The target is a DUF4178 domain-containing protein from Gammaproteobacteria.

Target sequence: MHLKPKTPKKINGRVKSLIQELNLDHKNSTFLRLTARDKSYRAGYCFNNCELESKKTGAKVVYGWQIWEDPKKSFIEAEFHAVIKENGSLLDISPRQTGEEKILFIEDSLRSSGRKSDDAWYSWTNLKMINGFVAETVKECEVVELDETYSELRILEG

Starting minibinder sequence: MEVSEEDYEEIKIFARYLKSVYKHYKNGEISEEEFEAHLYSLLDRLEDYDDDVIIVFIIEAIEELR

Folding the sequences together gives this model.
């Protein structure tokens, strides 16, 4: 059976270890539900979605990690993500292809993303852990938009 | 041997996990018994894959451990 990572049901030991590996405090994590906004916001384009919302409403863009786990495989990962902050509350405005109703999110003020150029975003690769051991480390990367439906990830450290 | 891209990406994650555990064992940070427990855990997880995929895993694990 393949990996099928889903939102953790609670902040368990694997979640705490993952967040500690990011040098963050798990007490700052929160569950976020999708807040429906503009129908044009696309799954897989959270940076663009949040940039557009910020331009439209003045809301701040907040960067951090969404956390996924597959308990049967003792697998957990953090995926770099963007949400907005509106009236003191974090709101996830990006649709999910998998149909997940909510995510587990933790803010990371030390690692930001942003538009690097007209066609590139500065970003970070997923942290992946199995049984408390790091399988893949976080690396600096660039997401280069090659057309409307395709982008390329370019590792900056290697 | 035909291994799907999804299977290939997953076994690379498992191979990197093995590398991480072995590095800790080699550095004296975990015992031989703890290392063996992780190997059995890995075998249980690999049980879900076809033999062709497991063979590719072995090749990838060898490359990671070099």
């Amino acid at each position: 059976m393949h990996l099928k990572p889903k939102t953790p049901k609670k902040i368990n030991g694997r979640v705490k270890s993952l967040i500690q590996e990011l040098n963050l405090d798990h007490k700052n994590s929160t569950f976020l539900r999708l807040t429906a906004r503009d129908k044009s916001y696309r799954a897989g384009y959270c940076f663009n979605n949040c940039e557009l919302e910020s331009k439209k409403t003045g809301a701040k863009v907040v960067y951090g990690w969404q956390i996924w786990e597959d308990p049967k495989k003792s697998f957990i990962e953090a995926e770099f993500h963007a949400v907005i902050k509106e009236n003191g509350s974090l709101l996830d405005i990006s649709p999910r292809q998998t149909g997940e109703e909510k995510i587990l999110f933790i803010e990371d003020s030390l690692r930001s993303s942003g538009r690097k150029s007209d066609d590139a975003w500065y970003s970070w690769t997923n942290l992946k852990m199995i049984n408390g051991f790091v399988a893949e480390t976080v690396k600096e990367c660039e997401v280069v938009e090659l057309d409307e439906t395709y982008s390329e990830l370019r590792i900056l450290e290697g | 041997m035909e291994v799907s891209e999804e299977d290939y990406e997953e076994i690379k994650i498992f191979a990197r996990y093995l590398k991480s555990v072995y590095k800790h064992y080699k550095n004296g940070e975990i015992s031989e018994e703890e290392f063996e427990a992780h190997l059995y855990s890995l075998l249980d997880r690999l049980e879900d894959y076809d033999d062709d995929v497991i063979i590719v895993f072995i090749i990838e694990a060898i490359e990671e451990l070099r």

Every structure described here, and every gain, loss or lack of change in affinity, is a computed prediction rather than a measurement.

## Design 1: R16V/D48K

The starting minibinder is the first reference, the running best on which each design is built and against which it is judged. Its R16, in helix 1, lies against target A135 and forms a salt bridge with E136. Binder D48, in helix 2, hydrogen-bonds to the backbone of target M1 and pairs with K73.

With R16V/D48K, predicted affinity is much lower, and the binder cannot be placed reliably. The likely cost is the loss of both salt bridges, compounded by a new positive charge near target K73.

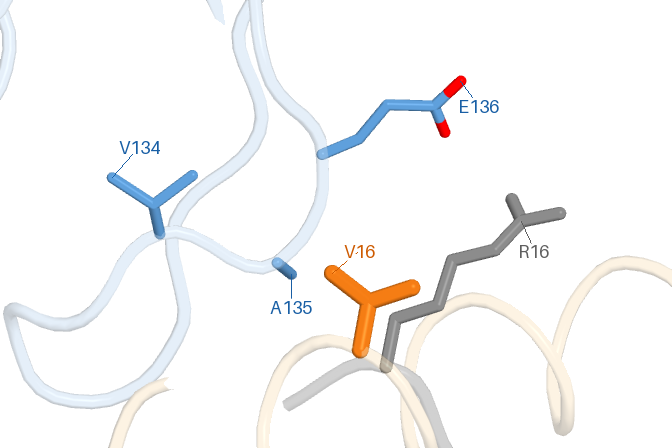
R16V beside target V134, A135 and E136, with the old side chain in gray, the new one in orange and target residues in blue. Throughout, dashed lines are the polar contacts of just the one model drawn; only those that persist from model to model count as bonds in the text.

## Design 2: D7Q/F14D

Both swaps fall in helix 1, where D7 hydrogen-bonds to target H2 and F14 rests on target I130. Predicted affinity drops sharply, and no dependable binding pose emerges. A carboxylate is a poor partner for isoleucine, which makes F14D a plausible cause, although D7Q may contribute.

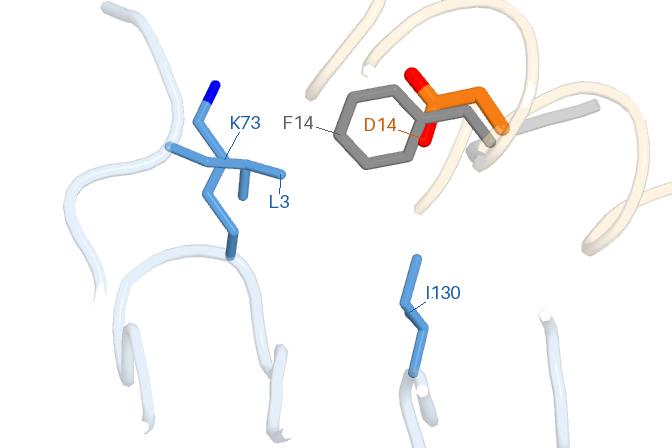
F14D overlaid on the reference pose, near target L3, K73 and I130.

## Design 3: V21W/H24K

Binder V21 and H24 sit about a turn apart in helix 1, both touching target F133. This design has far lower predicted affinity, with no well-defined complex. Tryptophan may be too bulky for the space around F133, while lysine replaces a flat ring with a flexible, charged chain.

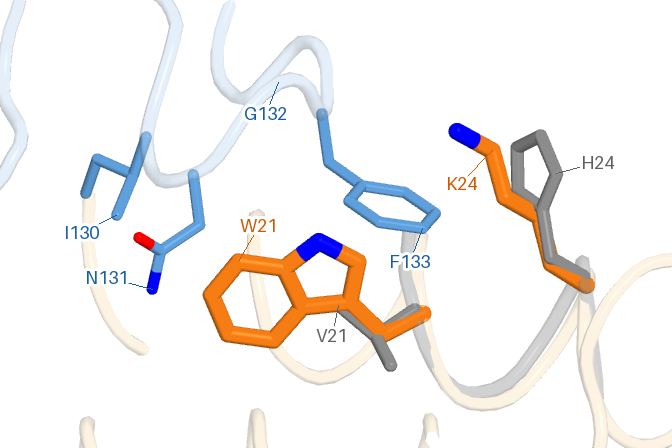
V21W/H24K overlaid on the reference pose, with target I130, N131, G132 and F133.

## Design 4: Y17Q/I30M

In helix 1, Y17 spans target I130, N131 and F133 and hydrogen-bonds to N131. Binder I30 reaches F133 from the loop between the helices. The swaps leave predicted affinity much lower and the binder's position uncertain. Glutamine can still form hydrogen bonds but probably cannot replace the broad face of the ring; the effect of I30M is not separable.

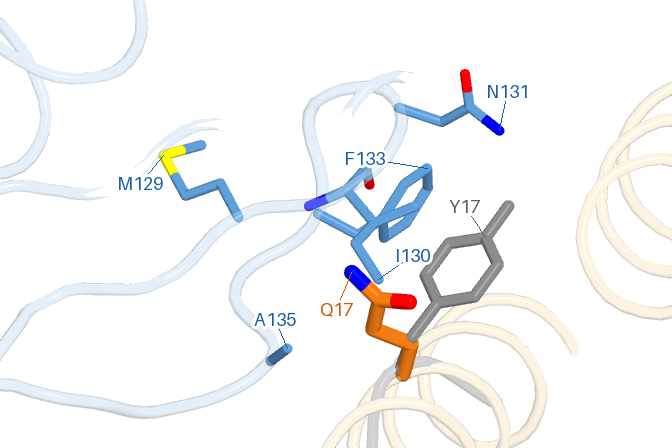
Y17Q superposed on the reference pose, facing target I130, N131 and F133.

## Design 5: D7T/Y17D

This pair replaces D7, a hydrogen-bond partner of target H2, and Y17, which covers target I130, N131 and F133. Predicted affinity is again far lower, and the model settles on no reliable arrangement. Aspartate at position 17 would put a short, charged group against a largely nonpolar patch, where shedding its water is likely to be costly.

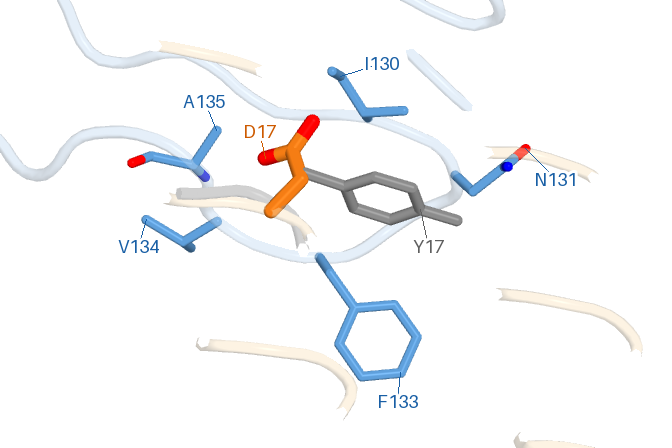
Y17D overlaid on the reference pose, near target I130, N131 and F133.

## Design 6: H24V/Y49Q

Binder H24 contacts target F133, while loop residue Y49 only grazes target M1, H2 and K73. Predicted affinity is essentially unchanged, so the starting design remains the reference.

V24 still touches F133, and Q49 meets M1 and hydrogen-bonds to its backbone. Binder E10 and F14 also gain contact with M1, but E6 leaves target H2 and S41 loses its hydrogen bond to target N131. These changes may cancel, and histidine appears dispensable at position 24.

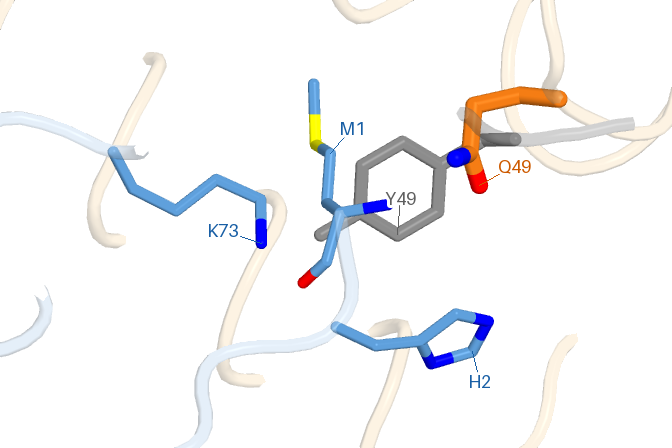
Y49Q with target M1, H2 and K73.

## Design 7: Y17Q/R45N

Here the swap of Y17, the ring over target I130, N131 and F133, is paired with one in helix 2. There, R45 lies along target K73 and hydrogen-bonds to K73 and S74. The result is much lower predicted affinity, without a trustworthy pose. The parallel with design 4 points toward Y17Q, though the short asparagine may also fail to reach the partners of R45.

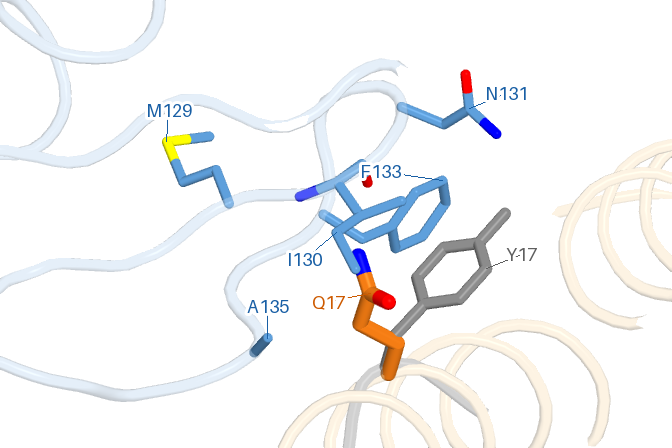
Y17Q laid onto the reference pose, with target M129, I130, N131, F133 and A135.

## Design 8: F14Y/R16Y

Two helix 1 residues become tyrosine: F14, which touches target I130, and R16, which contacts target A135 and forms the salt bridge to E136. Predicted affinity is higher, and this design becomes the reference.

Y14 stays on I130, and Y16 lies against A135 and E136 without the salt bridge. No new partner explains the gain. A ring at position 16 may cover this strand with less loss of flexibility than arginine, but either swap could be responsible.

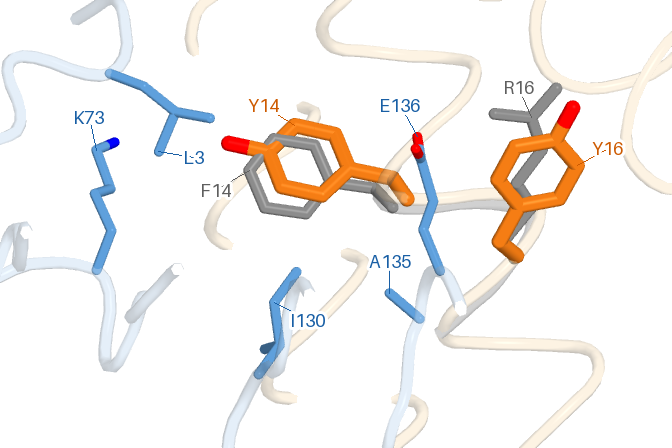
F14Y/R16Y with target L3, K73, I130, A135 and E136.

## Design 9: E10D/V21A

Both swaps shorten helix 1 side chains. E10 nestles against target H2 and L3, hydrogen-bonding to H2 and the L3 backbone, and V21 touches target F133. The design is lower in predicted affinity and is not kept.

D10 hardly reaches H2 or L3, whereas A21 retains contact with F133. Elsewhere, binder I13 leaves target F75 and D48 loses its salt bridge to target K73. Since aspartate preserves the charge, lost reach is a likely factor.

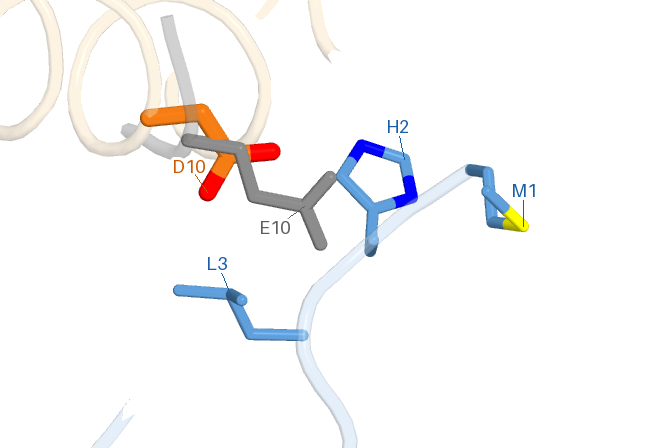
E10D beside target M1, H2 and L3.

## Design 10: Y16N/Y17H

In the reference, Y16 covers target A135 and E136, and Y17 covers target I130, N131 and F133. Replacing both lowers predicted affinity, so the tyrosines stay.

N16 hydrogen-bonds to the A135 backbone but gives up E136. H17 keeps I130 and F133 while losing N131, including the hydrogen bond. The smaller ring seems to do only part of tyrosine's job.

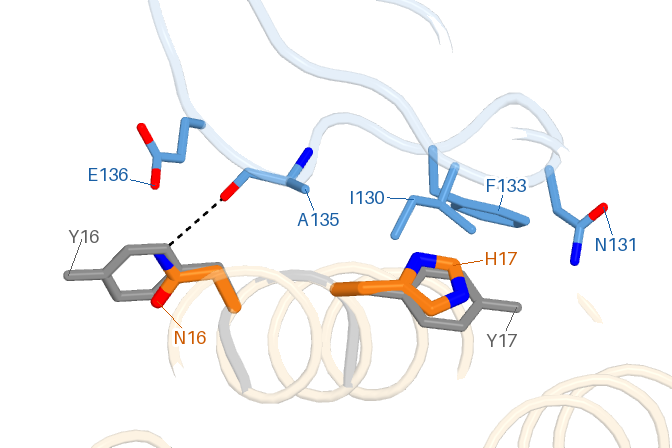
Y16N/Y17H with target I130, N131, F133, A135 and E136.

## Design 11: D7P/S20R

These swaps alter two hydrogen-bonding residues of helix 1: D7, paired with target H2, and S20, paired with the backbone of target V134. Predicted affinity falls steeply, and the modelled complex is too uncertain for contacts to be read. Proline lacks a backbone NH and may disturb the helix, while arginine may not fit where serine approaches the target strand.

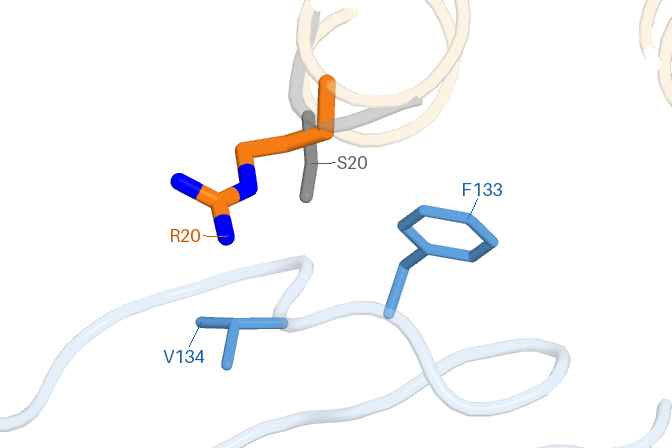
S20R next to target F133 and V134.

## Design 12: E10D/Y16R

E10, hydrogen-bonded to target H2 and L3, is shortened, and Y16, on target A135 and E136, reverts to arginine. Predicted affinity comes out lower, leaving design 8 as the reference.

D10 holds L3 but loses H2, and R16 restores the salt bridge to E136. As in design 9, aspartate appears too short to engage the target's N-terminus fully, although removing Y16 may also matter.

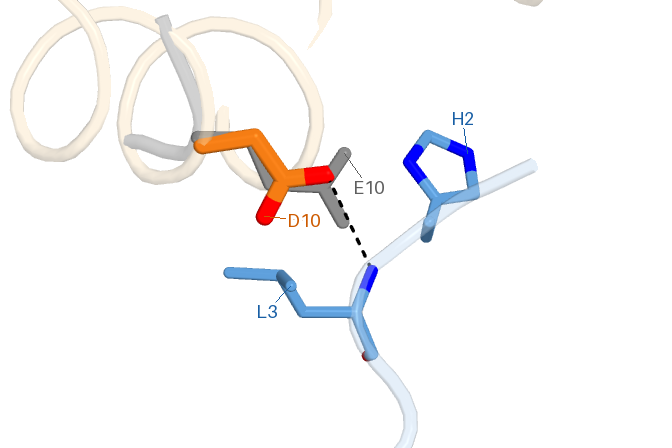
E10D with target H2 and L3.

## Design 13: V21M/R45F

Binder V21 rests on target F133, and R45 runs along target K73 and hydrogen-bonds to its backbone. Together the swaps raise predicted affinity, and both enter the reference.

M21 keeps the F133 contact, and F45 lies against K73 without the hydrogen bond. Binder Y16 trades target E136 for V134. Phenylalanine may suit the hydrocarbon stem of K73 while removing repulsion between like charges, but a contribution from methionine cannot be excluded.

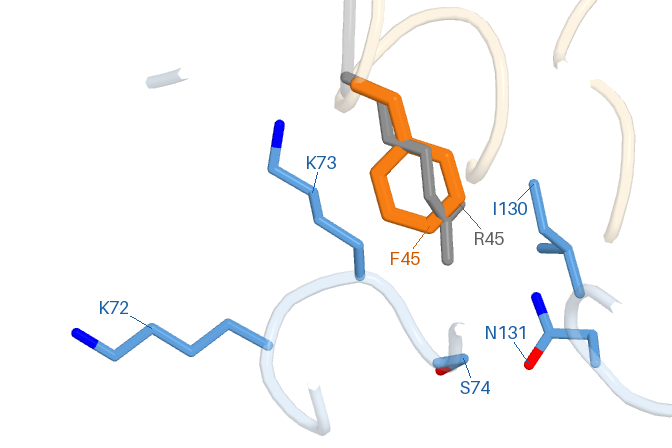
R45F among target K72, K73, S74, I130 and N131.

## Design 14: M21L/D48E

Both swaps are conservative. M21 touches target F133, while D48 hydrogen-bonds to the backbone of target M1 and forms a salt bridge with K73. Higher predicted affinity makes this design the new reference.

L21 remains on F133, and E48 keeps the salt bridge while moving from M1 to target H2. Around H2, binder Y49 gains contact, E10 shifts its hydrogen bond to the backbone, and E6 and D7 lose their interactions. The longer acid may allow a better fit to the target's N-terminus, though its effect is not isolated.

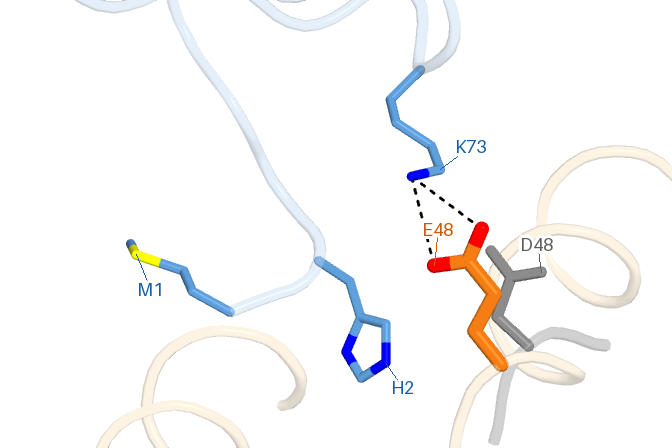
D48E with target M1, H2 and K73.

## Design 15: L21V/H38N

L21, on target F133, returns to the starting valine, and H38, which touches target N131 and F133 from helix 2, becomes asparagine. Predicted affinity rises, and both swaps are carried forward.

V21 and N38 each contact F133. N38 does not reach N131, which now lies against binder Y17. Smaller neighbors may let the tyrosine settle more closely, but the contacts offer only a partial explanation.

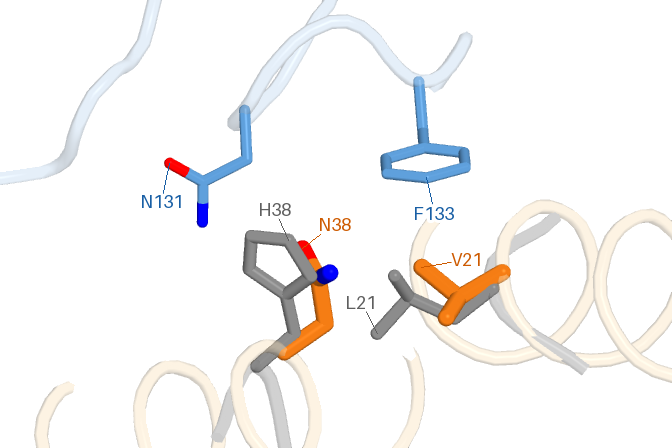
L21V/H38N beside target N131 and F133.

## Design 16: Y16R/Y17M

Binder Y16 now lies across target V134, A135 and T137, and Y17 spans target I130, N131 and F133. Predicted affinity is far lower after these swaps, and neither is kept.

R16 forms the salt bridge to target E136 but leaves V134 and T137. M17 touches I130 and N131, losing F133 and the hydrogen bond. Binder N38 and S41 gain hydrogen bonds to N131, yet the added polar contacts apparently cannot replace the two aromatic rings.

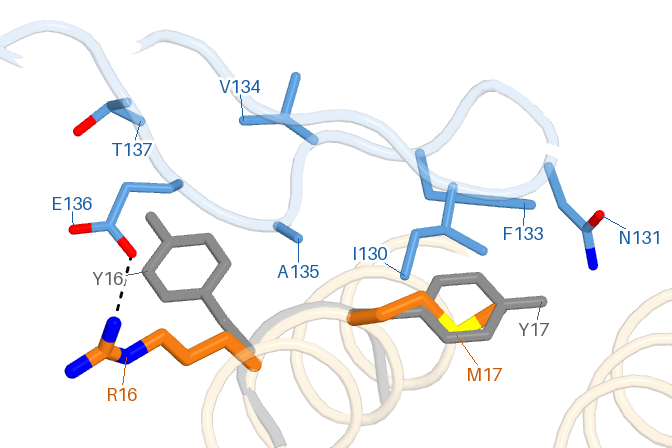
Y16R/Y17M with target I130, N131 and F133 through T137.

## Design 17: E10Q/F45W

Binder E10 contacts target M1, H2 and L3 and hydrogen-bonds to the backbones of the latter two, while F45 rests on target K73. This pair gives much lower predicted affinity, and the reference stands.

Q10 touches only L3 and makes neither hydrogen bond. W45 keeps K73 and adds target I130, while binder I13 and E48 lose target F75 and H2, respectively. A neutral amide probably holds backbone NH groups less well than a carboxylate, and the larger ring may also shift the binder.

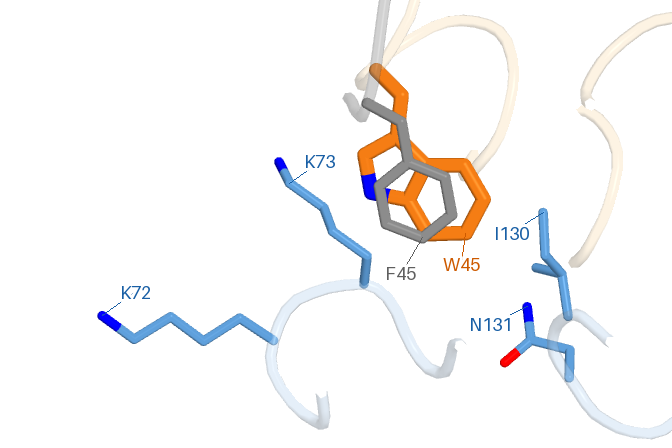
F45W with target K72, K73, I130 and N131.

## Final design and target preferences

Design 15 is the best overall, with far higher predicted affinity than the start. Its net swaps are F14Y/R16Y/H38N/R45F/D48E.

Final sequence: MEVSEEDYEEIKIYAYYLKSVYKHYKNGEISEEEFEANLYSLLDFLEEYDDDVIIVFIIEAIEELR

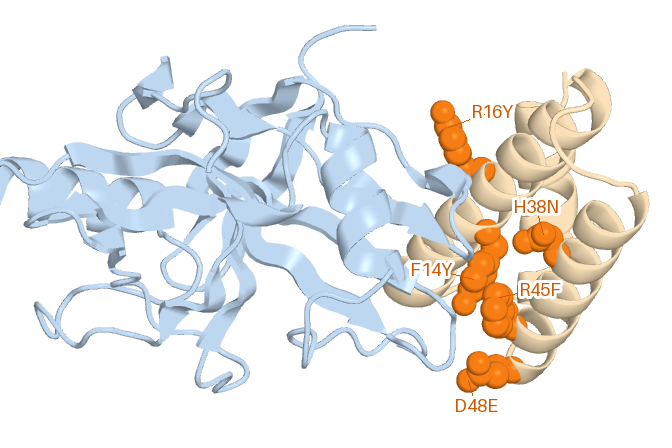
The final complex, with the target in pale blue, the binder in pale orange and side chains that differ from the start as orange spheres.

Because all swaps come in pairs, preferences at single positions are inferences. The predictions favor an aromatic face on binder helix 1, centered on Y17, which covers target I130, N131 and F133 and supplies a hydrogen bond. Every design that replaces it has lower predicted affinity. Beside it, Y14 meets target I130, Y16 covers target V134, A135 and T137, and the unvaried I13 touches target F75 and K128. A salt bridge to target E136 appears unnecessary.

Target F133 is surrounded by binder V21, H24, I30 and N38, and the favored designs carry a moderately sized nonpolar residue at position 21: valine, leucine or methionine. At the target's N-terminus, the predictions favor glutamate at position 10, apparently for both its reach and its charge. At target K73, they favor phenylalanine at position 45 together with glutamate at 48.

The swaps to avoid, judging by the pairs in which they appear, shorten or neutralize E10, remove the rings at 16 and 17, put aspartate at 14 or 17, or place lysine at 24 or 48. Proline at 7, arginine at 20 and tryptophan at 21 or 45 likewise occur only in designs with much lower predicted affinity.